# Mutational analysis of a minibinder against archaemetzincin

The starting design is a 64-residue minibinder that lies against archaemetzincin from unclassified Candidatus Bathyarchaeota, mainly through its two terminal loops and third helix.

Target: MRIAILRVGSVDIDIMESIQRELCARFPGATCEILENTMPLPQDAYGESRYQYYSTTILARIQDYVEKSQADRVLGVTEVDLYVPRLNFVFGEAQCPGRTAIISLFRLKPEFYGKPSDWNLFAERSAKEAVHEIGHTLGLGHCHNSECIMFFSNSILDTDRKKPAFCESCYPPVLKRLKGLPRS

Starting design: QDFGFRNMDYTVEEMIELNRPKYEAMTEEEREEFIKAIEEGDFEAFDISWRVARRLGLPYVFFF

The two are predicted to dock like this:
Amino acid sequence: MRIAILRVGSVDIDIMESIQRELCARFPGATCEILENTMPLPQDAYGESRYQYYSTTILARIQDYVEKSQADRVLGVTEVDLYVPRLNFVFGEAQCPGRTAIISLFRLKPEFYGKPSDWNLFAERSAKEAVHEIGHTLGLGHCHNSECIMFFSNSILDTDRKKPAFCESCYPPVLKRLKGLPRS
Amino acid sequence: QDFGFRNMDYTVEEMIELNRPKYEAMTEEEREEFIKAIEEGDFEAFDISWRVARRLGLPYVFFF
Repeated sequence: MRIAILRVGSVDIDIMESIQRELCARFPGATCEILENTMPLPQDAYGESRYQYYSTTILARIQDYVEKSQADRVLGVTEVDLYVPRLNFVFGEAQCPGRTAIISLFRLKPEFYGKPSDWNLFAERSAKEAVHEIGHTLGLGHCHNSECIMFFSNSILDTDRKKPAFCESCYPPVLKRLKGLPRS
Repeated sequence: QDFGFRNMDYTVEEMIELNRPKYEAMTEEEREEFIKAIEEGDFEAFDISWRVARRLGLPYVFFF
């Protein structure tokens, strides 16, 4: 599986590289490339009264932006806060199944919760969100096991509890779908 | 508040309308589970809708 990682707006390369390493570690035989080009934040996705971006519009723009790419999966990564209607925020959004997903780093930073900077915690959270959304692109739903990466995080506490790994029920479907992909 | 807990602020009727094609294709059991999940603020409502979309061969997008 070939994964492309796309910056949506400005994103620090150090966190992009951390996400790249974890995606390659979690998906056997995956190759993970950080795209050189950065997609601009679409200003028509900005909700002024919310100070947040509508993630569904961003996800559609990612699909258009990478239409010509040969990657099997594209993960957008953004620093800005995301929402969908009637939810106060989302950590990300993904096609299930499909090619594209987006994650936001905004609420993954310890500083957002009034905590001191902590790179390891930030990187762990970011990797978990990335693995989760790629899991959706492979056609996985949510898991009821609170330690599985496919568990629905209602808050950052759920993200911190779960592992960056698929449980025994979720992992065999992942392996099957990876084997079904063309070799490049 | 400090932990960034999410809430779902949809009425049952709003969620039915947003999911109309999938809701129309739900079994009676699936509709009961869907409505109960919405009333309880349980995100299982999204997974129910996703399973119906899969059965119909429709695209679906999860928020997380």

The binder's N-terminal loop follows target residues R86 to F89 and reaches N154. Helix 3 rests against target L140 to H142, while the C-terminal tail forms backbone hydrogen bonds along target F91 to C96. All structures and effects described here come from computation, not experiment.

Each design mutates the reference, the best binder so far, which is initially the starting design. Residues numbered above 64 always belong to the target.

## 1. R6M/D9R/F43V/D47L

Binder R6 lies against target F89, F91 and F152, F43 touches F152, and D9 and D47 hydrogen-bond to R86 and H142, respectively. Predicted binding is greatly reduced. No reliable pose emerges, though leucine's inability to form the side-chain bonds of D47 may contribute.

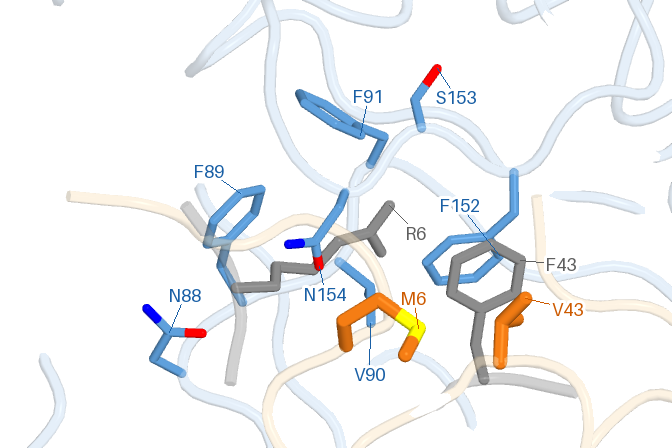
R6M and F43V overlaid on the reference pose near target F89, F91 and F152, with old side chains gray, new ones orange and target residues blue. These views use one predicted model apiece and draw its polar contacts as dashes; a bond that most other predictions lack is treated as absent in the text.

## 2. E14W/W50L

Binder E14 forms a salt bridge with target R86, while W50 bonds to the C96 backbone and covers L140 and G141. The pair is predicted to impair binding severely. The binder's placement becomes uncertain, plausibly because neither replacement can reproduce those polar interactions.

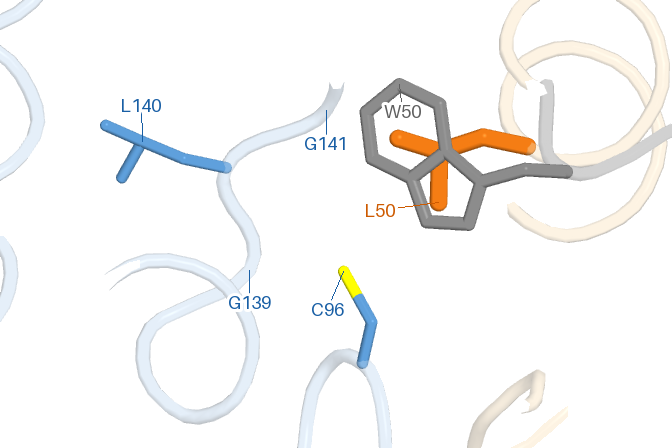
W50L beside target C96, L140 and G141.

## 3. D47T/W50F

Binder D47 and W50 hydrogen-bond to target H142 and C96, respectively. This design scores far below the reference and has no dependable pose. Phenylalanine lacks the indole NH, so aromatic character alone may be insufficient, although D47T could equally be responsible.

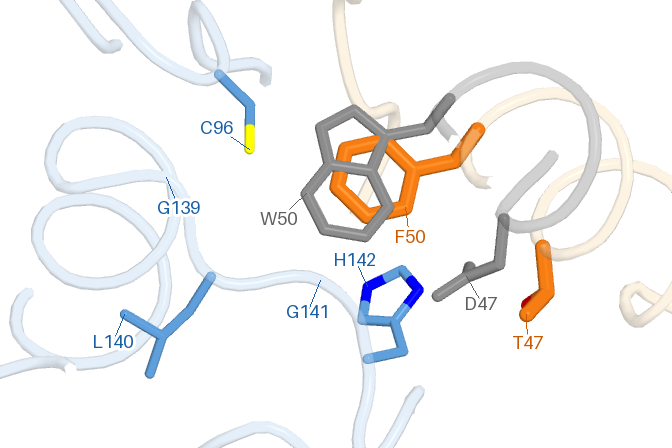
W50F and D47T near target C96 and G139 to H142.

## 4. D2H/Y10R/F43Y/F63L

Binder D2 grazes target Y113, Y10 contacts P85 and R86, F43 meets F152, and F63 covers V84, L87, V90 and E93. The combination is computed to be unfavorable. R10 and Y43 preserve the earlier contacts, but L63 loses L87 and V90, and binder F5 releases N88 and S155. These losses may outweigh new bonds from binder N7.

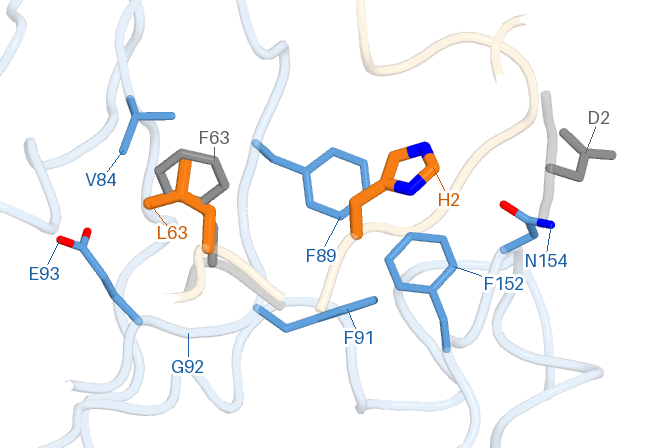
F63L and D2H with target V84, F89, E93 and N154.

## 5. R6I/R54Q

Binder R6 sits on target F89, F91 and F152 and bonds to S153 and N154, whereas R54 only brushes G139. The mutations are predicted to improve binding greatly, and this design becomes the reference.

I6 retains F89, F91 and the backbone pairing with N154, while Q54 stays peripheral. Binder N7 gains a backbone bond to N88, and the F64 backbone switches from F91 and G92 to H132 and H136. A compact, branched hydrophobe probably suits the aromatic patch better than a charged chain, although R6I is not tested alone.

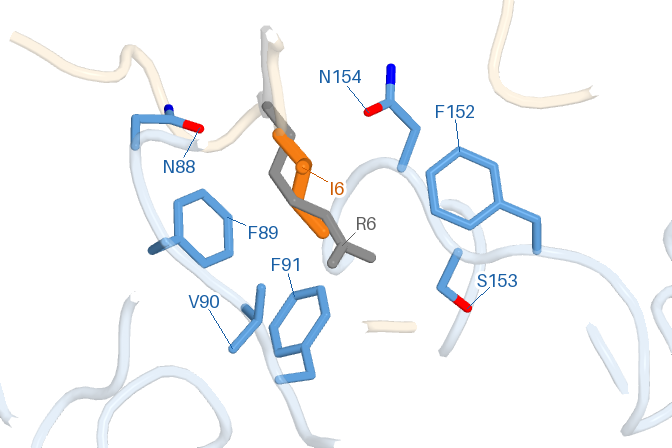
R6I among target F89, F91, F152 and N154.

## 6. D9S/E44Q/F63I/F64Y

Binder D9 pairs with target R86, E44 skims H144, F63 contacts V84, L87 and E93, and F64 rests on H142 and F152. Predicted binding falls sharply. The first three positions keep their partners, but Y64 shifts toward F91 and G92, bonds to S153 and K162, and gives up its backbone bonds to the histidines. That arrangement may matter more than the added contacts.

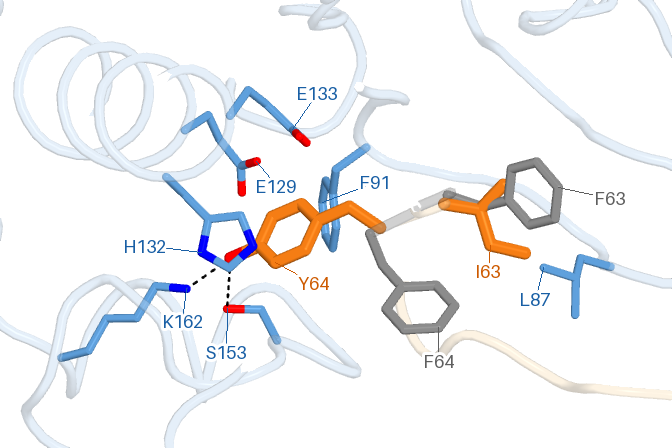
F64Y and F63I with target L87, F91, H132, S153 and K162.

## 7. F5Y/E14I/D47R/F63D

Binder F5 contacts target N88 and S155, E14 pairs with R86, D47 bonds to H142, and F63 covers V84 and L87. The set is expected to reduce affinity substantially. No clear binding mode is found. Removing a salt bridge and placing aspartate near target E93 are both plausible causes.

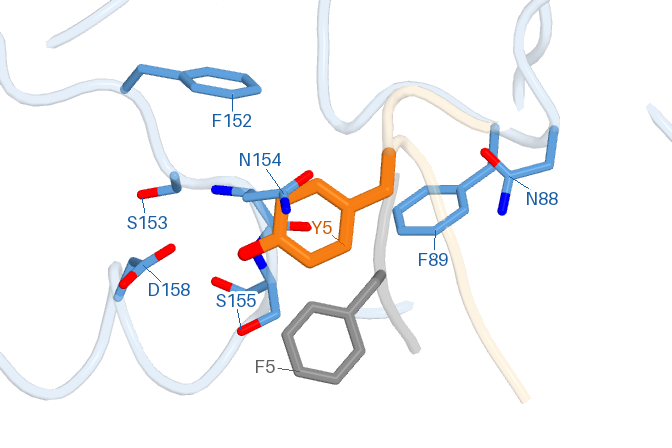
F5Y superimposed on the reference pose near target N88, F89 and S155.

## 8. N7Q/Y10A/V61T/F64I

Binder N7 bonds to target N88, Y10 contacts P85 and R86, V61 touches E93 and Q95, and F64 meets H142 and F152. Predicted binding is improved, and all four mutations are carried forward.

T61 adds a hydrogen bond to E93 and contacts with target L59 and A94. Q7 and I64 preserve their predecessors' interactions, while A10 loses the P85 bond. Threonine may help by offering E93 a hydroxyl on a valine-sized side chain, but its contribution is not isolated.

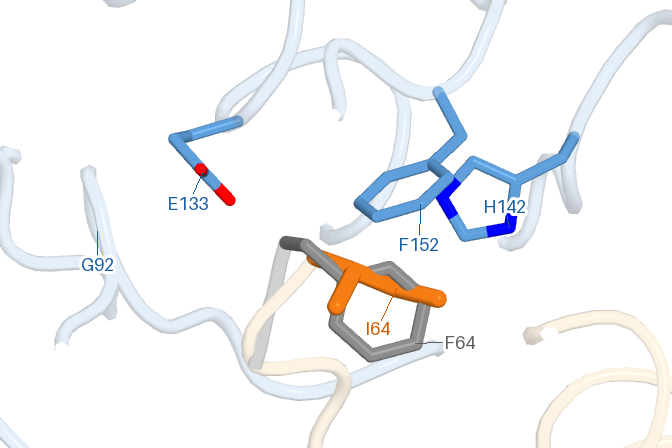
F64I beside target G92, E133, H142 and F152.

## 9. A10I/E14I/F43V/F63K

Binder A10 and E14 contact target R86, and both F43 and F63 lean on L87. The design scores well below the reference. K63 forms a salt bridge with E93, but the bridge to R86 disappears and neither V43 nor K63 reaches L87. The new charge pair apparently cannot offset these losses.

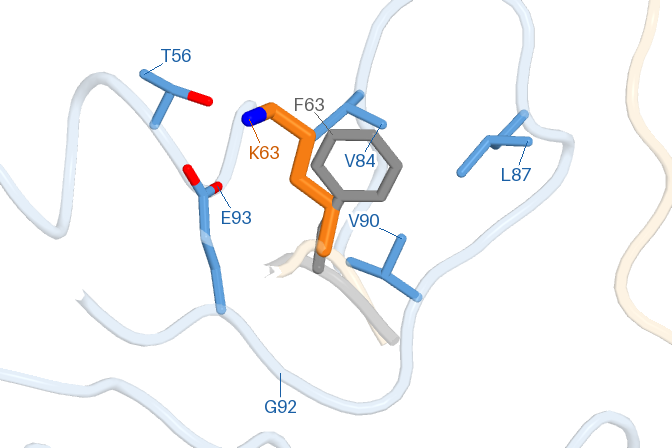
F63K near target V84, L87, V90 and E93.

## 10. D47H/W50H/Y60I/I64L

Binder D47 bonds to target H142, W50 and Y60 to C96, and the I64 backbone to H132, H136 and H142. The changes are computed to be highly unfavorable. H47 and I60 maintain their bonds, but H50 makes no lasting contact and L64 bonds only to H132. Weaker anchoring of both helix and tail is a likely explanation.

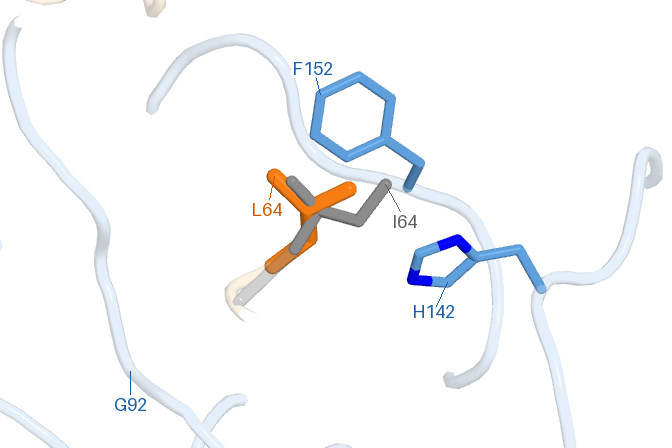
I64L with target G92, H142 and F152.

## 11. F5V/F62I

The ring of binder F5 touches target S155, and that of F62 spans C96, H136, G141 and H142. This pair is predicted to impair binding. Both positions retain their backbone bonds, but V5 loses S155 and I62 loses G141 and H142, suggesting that the smaller side chains lack sufficient reach.

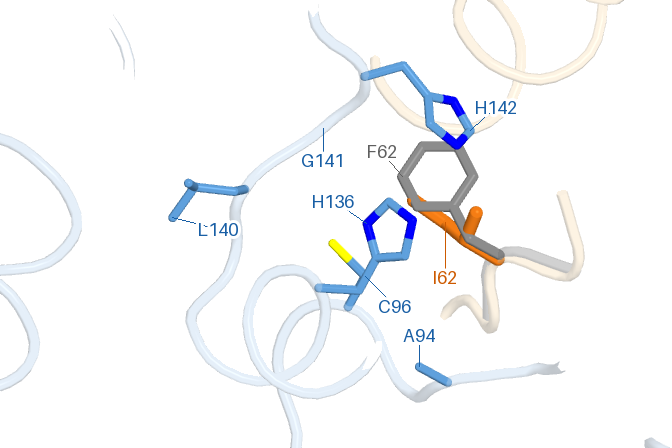
F62I among target C96, H136, G141 and H142.

## 12. G4Q/M8T

Binder G4 makes only glancing contact around target F89 and N154 to I156, while M8 rests on L87. Predicted binding is reduced. Q4 now reaches Y113, and T8 keeps L87 while adding N88 and a bond to R86. The contacts do not explain the decline.

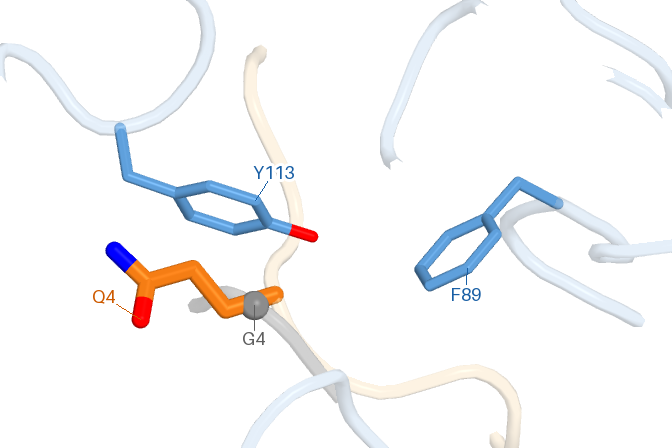
G4Q near target F89 and Y113.

## 13. F5I/D9P/T61G/F62Y

Binder F5, D9, T61 and F62 hydrogen-bond to target N88, R86, E93 and A94, respectively. A large loss of affinity is expected, and the complex cannot be modelled reliably. Glycine removes the hydroxyl facing E93, and proline, which lacks a backbone NH, may disturb pairing with R86.

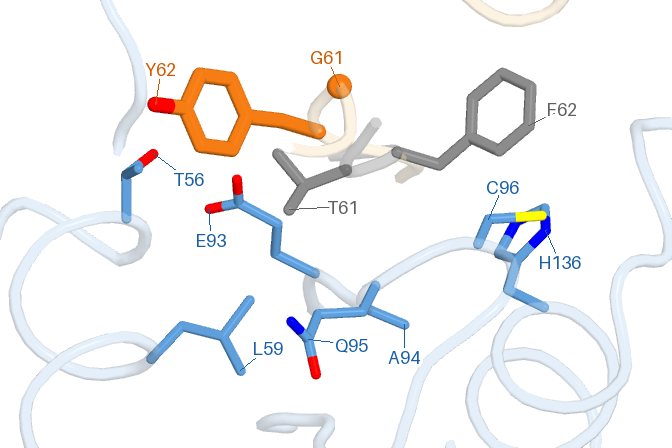
F62Y and T61G with target E93, A94, C96 and H136.

## 14. F5V/I6A/L18V/I64L

Binder F5 touches target S155, I6 covers the aromatic patch and L87, L18 grazes R86, and I64 lies on H142 and F152. The design scores below the reference. V5 loses S155, A6 loses L87, F91 and F152, and L64 keeps only its backbone bonds. Reduced packing probably outweighs new contacts with R86, R107 and F112.

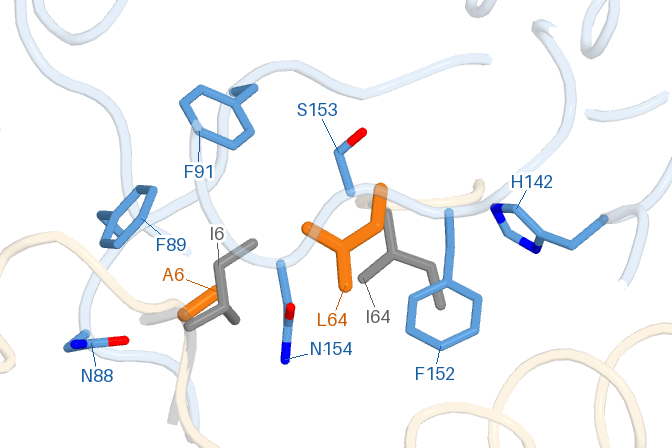
I64L and I6A near target F89, F91, H142 and F152.

## 15. I6F/W50T/F62R/F63L

Binder I6 occupies the aromatic patch, W50 and F62 share target C96 and G141, and F63 covers V84 and L87. These mutations are predicted to weaken binding severely. With no trustworthy pose the cause is uncertain, but removing both rings around C96 may leave that surface poorly covered.

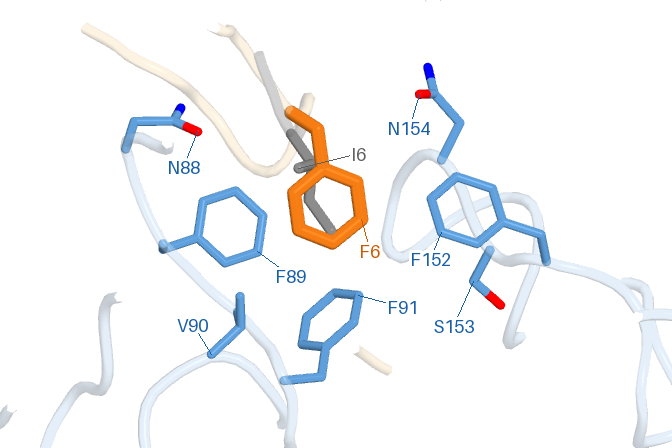
I6F beside target F89, F91 and F152.

## 16. F3P/G4N/M8L/F63P

Binder F3 has no stable partner, G4 only skims the target, M8 touches L87, and F63 contacts V84, L87, V90 and E93. The combination is expected to enhance affinity and becomes the reference.

The P3 backbone bonds to R107, N4 reaches Y113, and L8 adds R86. P63 keeps all its partners except V90, while binder F46 gains contact with L87. The prolines may stiffen the terminal loops in their bound shape, although no single mutation can be credited.

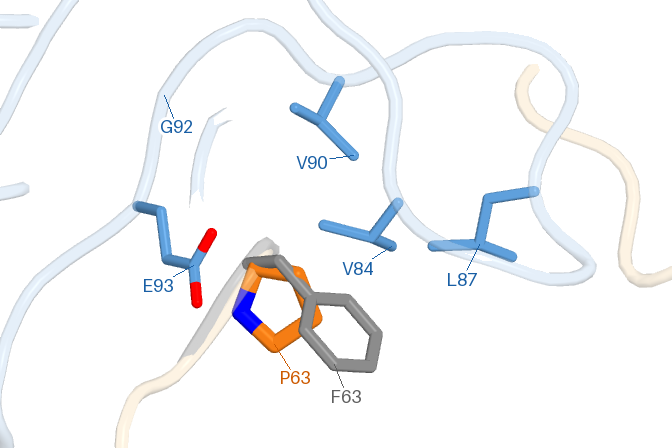
F63P with target V84, L87, V90 and E93.

## Final design and interface preferences

Design 16 is the best overall and scores far above the starting design. It carries F3P/G4N/R6I/N7Q/M8L/Y10A/R54Q/V61T/F63P/F64I.

Final design: QDPNFIQLDATVEEMIELNRPKYEAMTEEEREEFIKAIEEGDFEAFDISWRVAQRLGLPYTFPI

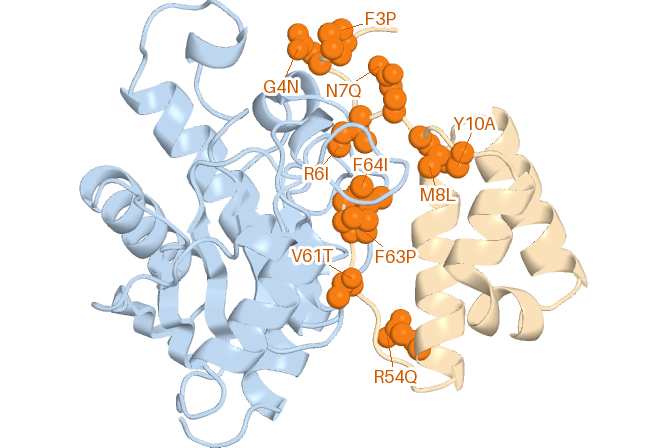
The final complex, with the target pale blue, the binder pale orange and side chains that differ from the start as orange spheres.

The predictions favor two extended binder segments that pair with the target backbone, one at R86, N88 and N154 and the other at A94 and C96. In the first, they favor isoleucine at position 6 against the aromatic patch and a hydrophobe at 8 against L87. In the second, they favor threonine at 61 for E93, phenylalanine at 62 between C96 and H142, proline at 63 over V84 and L87, and isoleucine at 64 with its backbone bonded to the target histidines. Binder F5, E14, F43, D47 and W50 complete the interface, the rings supplying packing and the acids engaging target R86 and H142.

The predictions disfavor designs that replace those retained residues or F62, put a charge at 63, or use leucine or tyrosine at 64. Additional contacts do not by themselves improve predicted binding. Because every design combines mutations, each single-position preference remains an inference.